# Recognizing a strand and a helix on a DUF7678 domain-containing protein

This site on a DUF7678 domain-containing protein posed a mixed chemical problem. A strand offered backbone groups for hydrogen bonding, while a neighboring helix displayed nonpolar side chains among amides and acids. A 65-residue minibinder had to complement both. All structures and binding effects described here were predicted by computation, and none was measured.

Target sequence: MWHEGTIGIPKGDKYTIAHYWVKAYEEGSEYGINNGRISKLTIKIAGKITANYDRGWDIEPAEDDEATQIAYCILLQNYN

Starting binder: QSEFYEVKIKRIGKDKPSKFSDELRKAIIKALEEVKKKNTGKIRVSYKQDGKDYIEDIYIKKLKQ

Structure prediction before any mutation:
Amino acid sequence: MWHEGTIGIPKGDKYTIAHYWVKAYEEGSEYGINNGRISKLTIKIAGKITANYDRGWDIEPAEDDEATQIAYCILLQNYN
Amino acid sequence: QSEFYEVKIKRIGKDKPSKFSDELRKAIIKALEEVKKKNTGKIRVSYKQDGKDYIEDIYIKKLKQ
């Protein structure tokens, strides 16, 4: 099932807006993130794709990209 | 489906870690479990990175839309 939305994360006086697309199944599988339910995940911030998973990582959340990492954690908790 | 969160990560100490650690990620996910129940969650995590010790306080609150 596809889920699409936005996550607002405070940064200074503004919000960082992460737009996301997630495809999650009812059960975890080898194709899911960490054998979880998410088989596809895209995070877009400020017009740039900052994470992309499609049965494997194409673009991993960068280790120094706090906003993408936090959005990713929220998506894992909500859908994985 | 717009969801807004207040996320504060406060470092106890002077050095900033160079990488978003697995320990920090796991702690945030655990705090989010509390957020699902009570709209707020907090946890303190300690970890070692590059030979240095870090302690971070994590506060998460789910905001109204």

Initially, the binder's first strand paired with target T6 and G8. Binder loop residues K19 and F20 met target E63 and the start of the helix, and the binder's own helix lay against target Q69, C73, I74 and Q77. At each step, a script introduced mutations into the template, meaning the best design so far.

## Step 1: Y5W, F20Q and I28V

With Y5W, F20Q and I28V, computed binding went down sharply, and the template was kept. Binder Y5 had hydrogen-bonded through its backbone to target G8 and rested on I74. Binder F20 had covered target E66, Q69 and I70, and helix residue I28 had touched target C73. The variant could not be placed reliably, but a larger ring, a polar amide and a shorter branch may together have spoiled the fit.

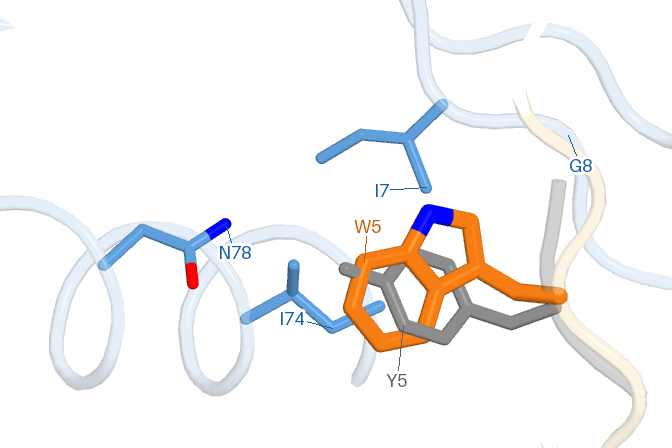
Y5W overlaid on the earlier pose near target I7, G8, I74 and N78, with the old side chain gray, the new one orange and target residues blue. Here and below, any dashes link polar atoms that lie close in one sampled model; the description keeps to bonds found in a majority of the models.

## Step 2: F20S, R25P and I28A

The modelled interface deteriorated severely under F20S, R25P and I28A, leaving no dependable pose. Serine and alanine offered little to replace the packing of binder F20 and I28. Proline removed the arginine that had hydrogen-bonded to target Q69 and may also have distorted the binder's helix.

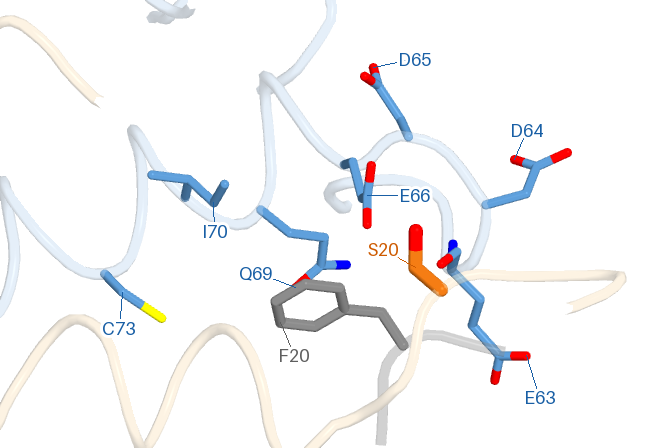
F20S beside target E63, E66, Q69 and I70.

## Step 3: I12L, K37V and Y59D

I12L, K37V and Y59D were computed to be strongly unfavorable. These binder positions, in a loop, the helix and the third strand respectively, had made no lasting target contact, so contacts did not explain why the pose became uncertain. Damage to the binder's fold was one possibility.

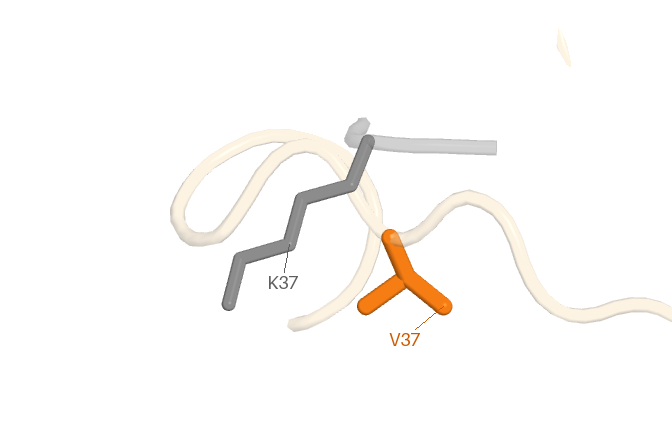
K37V overlaid on the earlier pose, with no target residue near enough to draw.

## Step 4: T40S and Q49Y

Computed binding was essentially unchanged by T40S and Q49Y, and neither was adopted. Both lay in the binder's second strand, where position 40 remained clear of the target and the new tyrosine only grazed target E63.

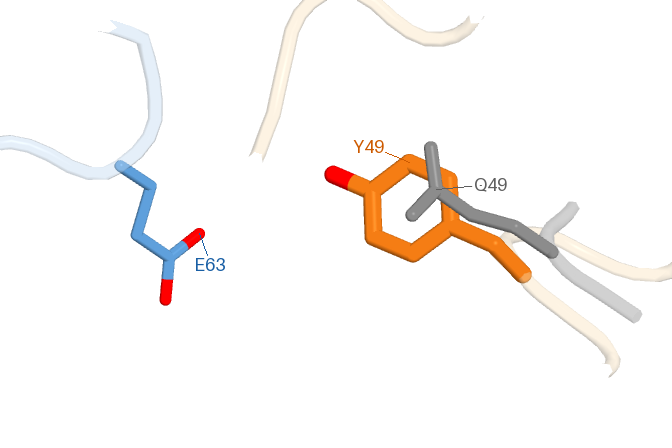
Q49Y near target E63.

## Step 5: F4Q, Y5V and K36Q

After F4Q, Y5V and K36Q, computed binding went down steeply. Binder strand residues F4 and Y5 had lain against target G8 and I74, and helix residue K36 against target Q77. No trustworthy complex emerged, perhaps because the strand needed aromatic packing to support its backbone pairing.

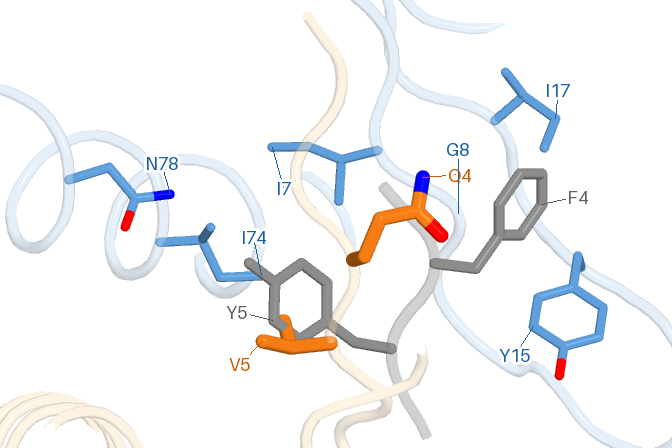
Y5V and F4Q among target I7, G8, Y15, I17, I74 and N78.

## Step 6: V7A and I28Y

The pair V7A and I28Y was computed to be unfavorable, so the starting design remained the template. Shortening binder V7 removed its contact with target I70, leaving a faint touch on P10. Binder Y28 reached target I70 as well as C73, and binder F20 also gained contact with C73. The added packing apparently did not offset the smaller strand residue, or the tyrosine fitted poorly.

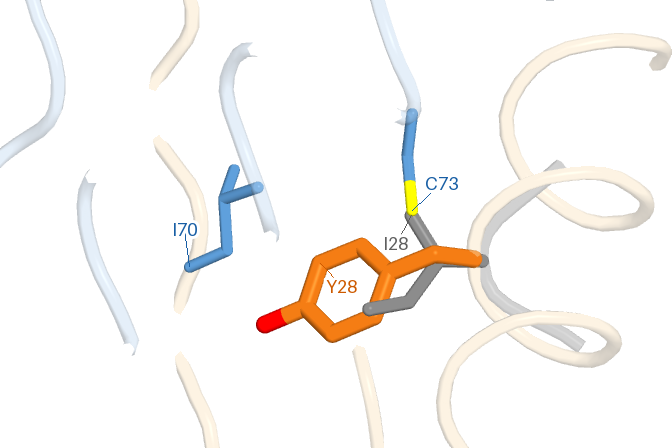
I28Y beside target I70 and C73.

## Step 7: K16Y, S18K and I28L

With K16Y, S18K and I28L, computed binding went up, and all three entered the template. Binder L28 spanned target I70 and C73, whereas isoleucine had met only C73. Tyrosine had also reached both, so any benefit from leucine probably involved its shape as well as its reach. In the binder's loop, Y16 stayed off the target, while K18 brushed target E63 and D64, where its positive charge may have helped.

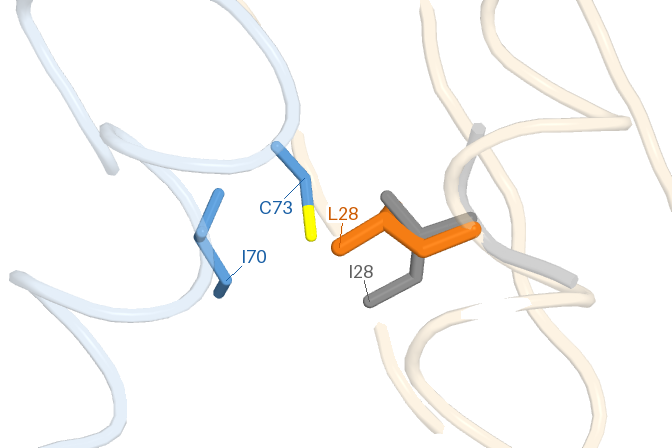
I28L beside target I70 and C73.

## Step 8: Q1M and T40S

Q1M and T40S made the modelled interface deteriorate and were discarded. The binder's first residue lost its backbone hydrogen bond to target T6 and merely skimmed E4, G5 and Y20. Binder K36 also lost a hydrogen bond to the backbone of target Q77. Since position 40 again made no steady contact, Q1M was the likelier cause.

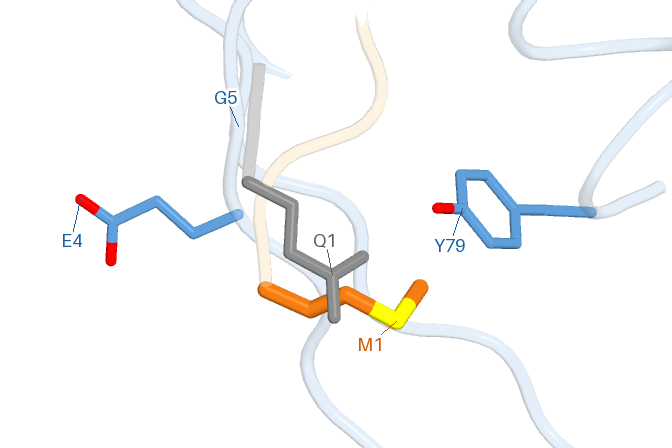
Q1M near target E4, G5 and Y79.

## Step 9: D15G and R25P

D15G and R25P were computed to be highly unfavorable, and the binder could no longer be positioned with confidence. Its loop residue D15 had been clear of the target, whereas R25 had engaged target Q69 and C73. As in step 2, proline was suspect, because it lacks the backbone amide hydrogen that sustains a helix.

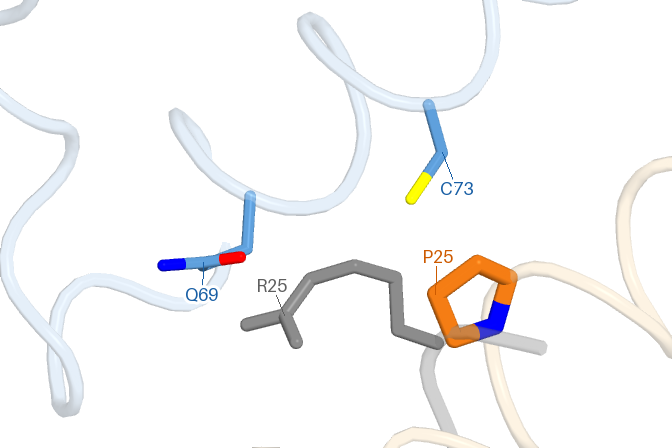
R25P beside target Q69 and C73.

## Step 10: F4K and V7I

Computed binding went down with F4K and V7I. The ring of binder F4 had covered target G8, Y15 and I17, but lysine scarcely reached G8. Binder position 7 moved its contact from target I70 to P10. A new hydrogen bond from binder E3 to target N78 seemingly could not repay the lost nonpolar packing.

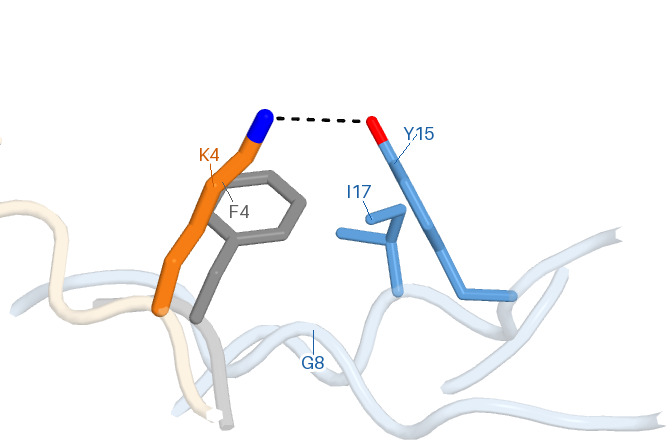
F4K near target G8, Y15 and I17.

## Step 11: S2K and I9V

The mutations S2K and I9V caused the modelled interface to deteriorate greatly, and the step 7 template stood. In the binder's first strand, position 2 traded a hydrogen bond to target T6 for packing against G5, while position 9 remained marginal. Backbone bonds from binder Q1 and E3 to target T6 and G8 disappeared, and binder E6 replaced F4 against target Y15. Disturbed strand pairing was a plausible cause.

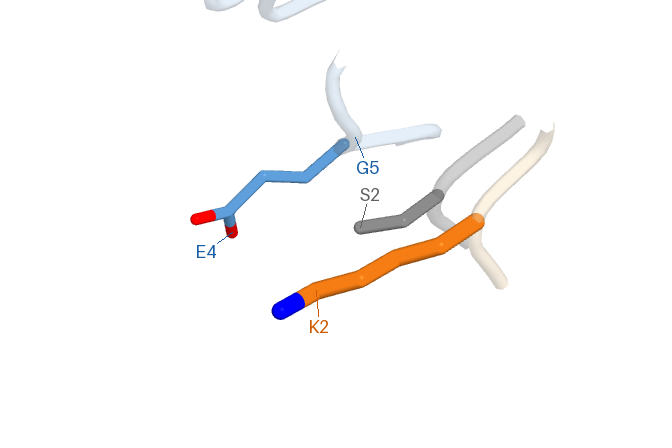
S2K near target E4 and G5, with the old binder overlaid on the new pose.

## Step 12: F4H, K8R and I9V

Together, F4H, K8R and I9V were computed to be favorable and were carried forward. Binder H4 left the patch that phenylalanine had occupied, settling on target G5 and T6 and hydrogen-bonding to T6. Binder R8 gained packing against target P10, while V9 stayed marginal.

The strand pairing also shifted. Binder Q1 and S2 released target T6, and binder E3 gave up target G8 while gaining bonds to E4 and Y20. Histidine, a flat ring that can also hydrogen-bond, may have favored this arrangement, although its effect was not isolated.

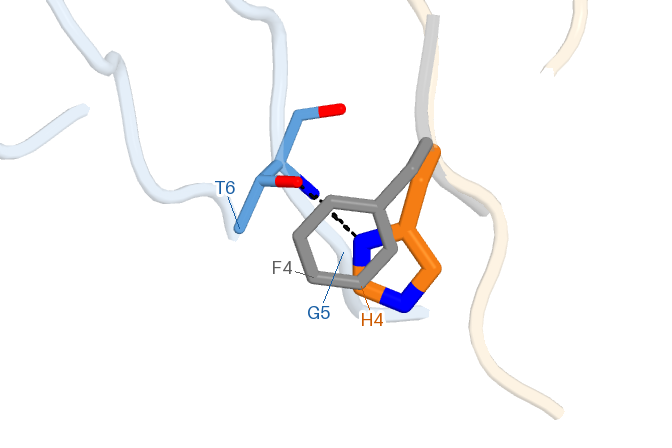
F4H near target G5 and T6, with the old binder overlaid on the new pose.

## Step 13: K37E and E56R

The modelled interface improved with K37E and E56R, giving a new template. In the binder's third strand, E56 had sat close to the like charge of target E66, and arginine turned that encounter into a salt bridge. This was the likeliest source of the gain, as helix position 37 remained out of contact. Binder V9 also settled onto target I70, while binder H4 lost its bond to the backbone of target T6.

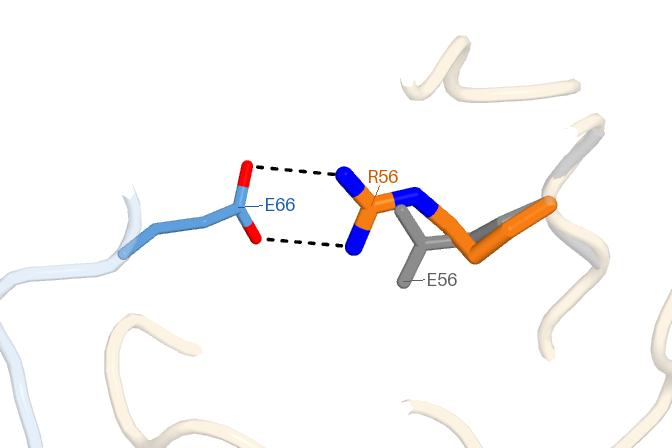
E56R beside target E66.

## Step 14: F20R, L28K and L32I

F20R, L28K and L32I sent computed binding far down, with no credible pose. Binder F20 and L28 had both covered target I70, and helix residue L32 had met target I74 and Q77. Burying charged groups against this largely nonpolar surface was probably costly, and isoleucine's different branching may have added strain.

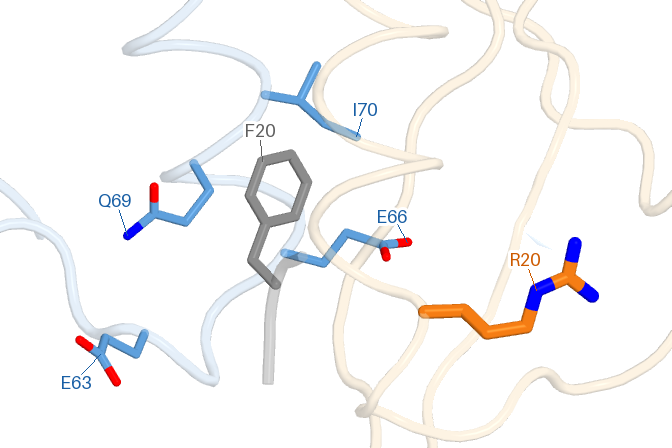
F20R overlaid on the earlier pose near target E63, E66, Q69 and I70.

## Step 15: Q1M, H4F and R56Y

The combination of Q1M, H4F and R56Y was computed to be very unfavorable. Binder Y56 lost the salt bridge to target E66, F4 lacked histidine's hydrogen bond to target T6, and binder positions 1 and 3 lost their backbone pairing with target E4. New contacts, including a salt bridge from binder R11 to target E66, did not compensate.

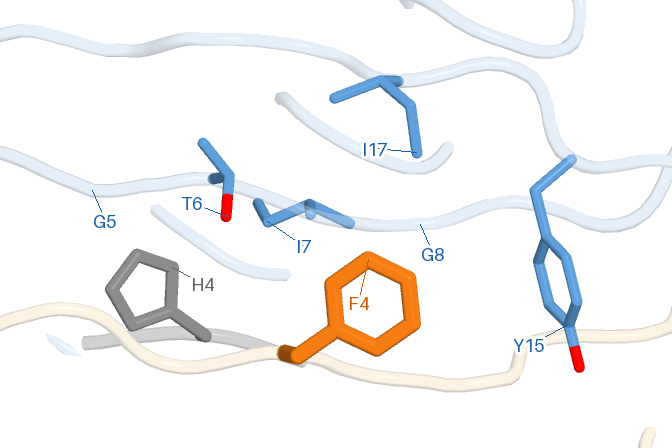
H4F among target G5, T6, I7, G8, Y15 and I17.

## Step 16: H4F and V9I

On reverting two positions with H4F and V9I, the modelled interface deteriorated sharply, and the template was retained. Binder position 9 touched target I70 with either side chain. Binder F4 lay against target T6 and G8 without histidine's hydrogen bond, and binder Q1, S2 and E3 lost contacts with target E4 or Y20. This supported the inference that histidine stabilized the shifted strand.

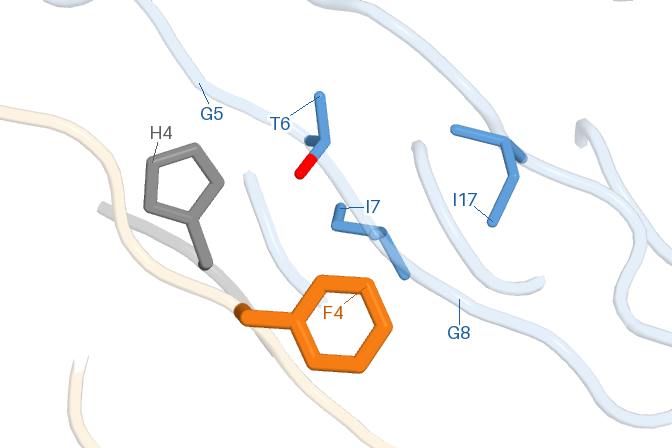
H4F among target G5, T6, I7, G8 and I17.

## The resulting design

The best design came from step 13, with computed binding far above that of the start and a confidently predicted interface. It carried F4H, K8R, I9V, K16Y, S18K, I28L, K37E and E56R.

Final binder: QSEHYEVRVKRIGKDYPKKFSDELRKALIKALEEVKEKNTGKIRVSYKQDGKDYIRDIYIKKLKQ

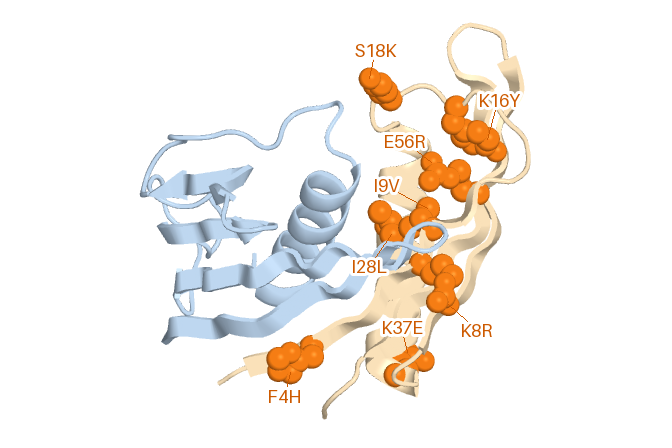
The final complex, with the target pale blue, the binder pale orange and side chains that differ from the start as orange spheres.

## What the target asked of a binder

Along the target's strand, the predictions favored backbone pairing with E4, T6 and G8. The preferred binder kept Q1 and S2 and had a hydrogen-bonding histidine at position 4, tyrosine at 5 against target I7 and I74, and valine at 7 against target I70.

Along the target's helix, they favored an aromatic ring at binder position 20 and leucines at 28 and 32. Basic binder residues bordered this nonpolar patch, with K19, R25 and R56 meeting target E63, Q69 and E66 respectively.

Because mutations always came in groups, these individual preferences remained inferences. The predictions argued against proline in the binder's helix, small or polar replacements at positions 20 and 28, an acid facing target E66, and changes that loosened the first strand's pairing with the target.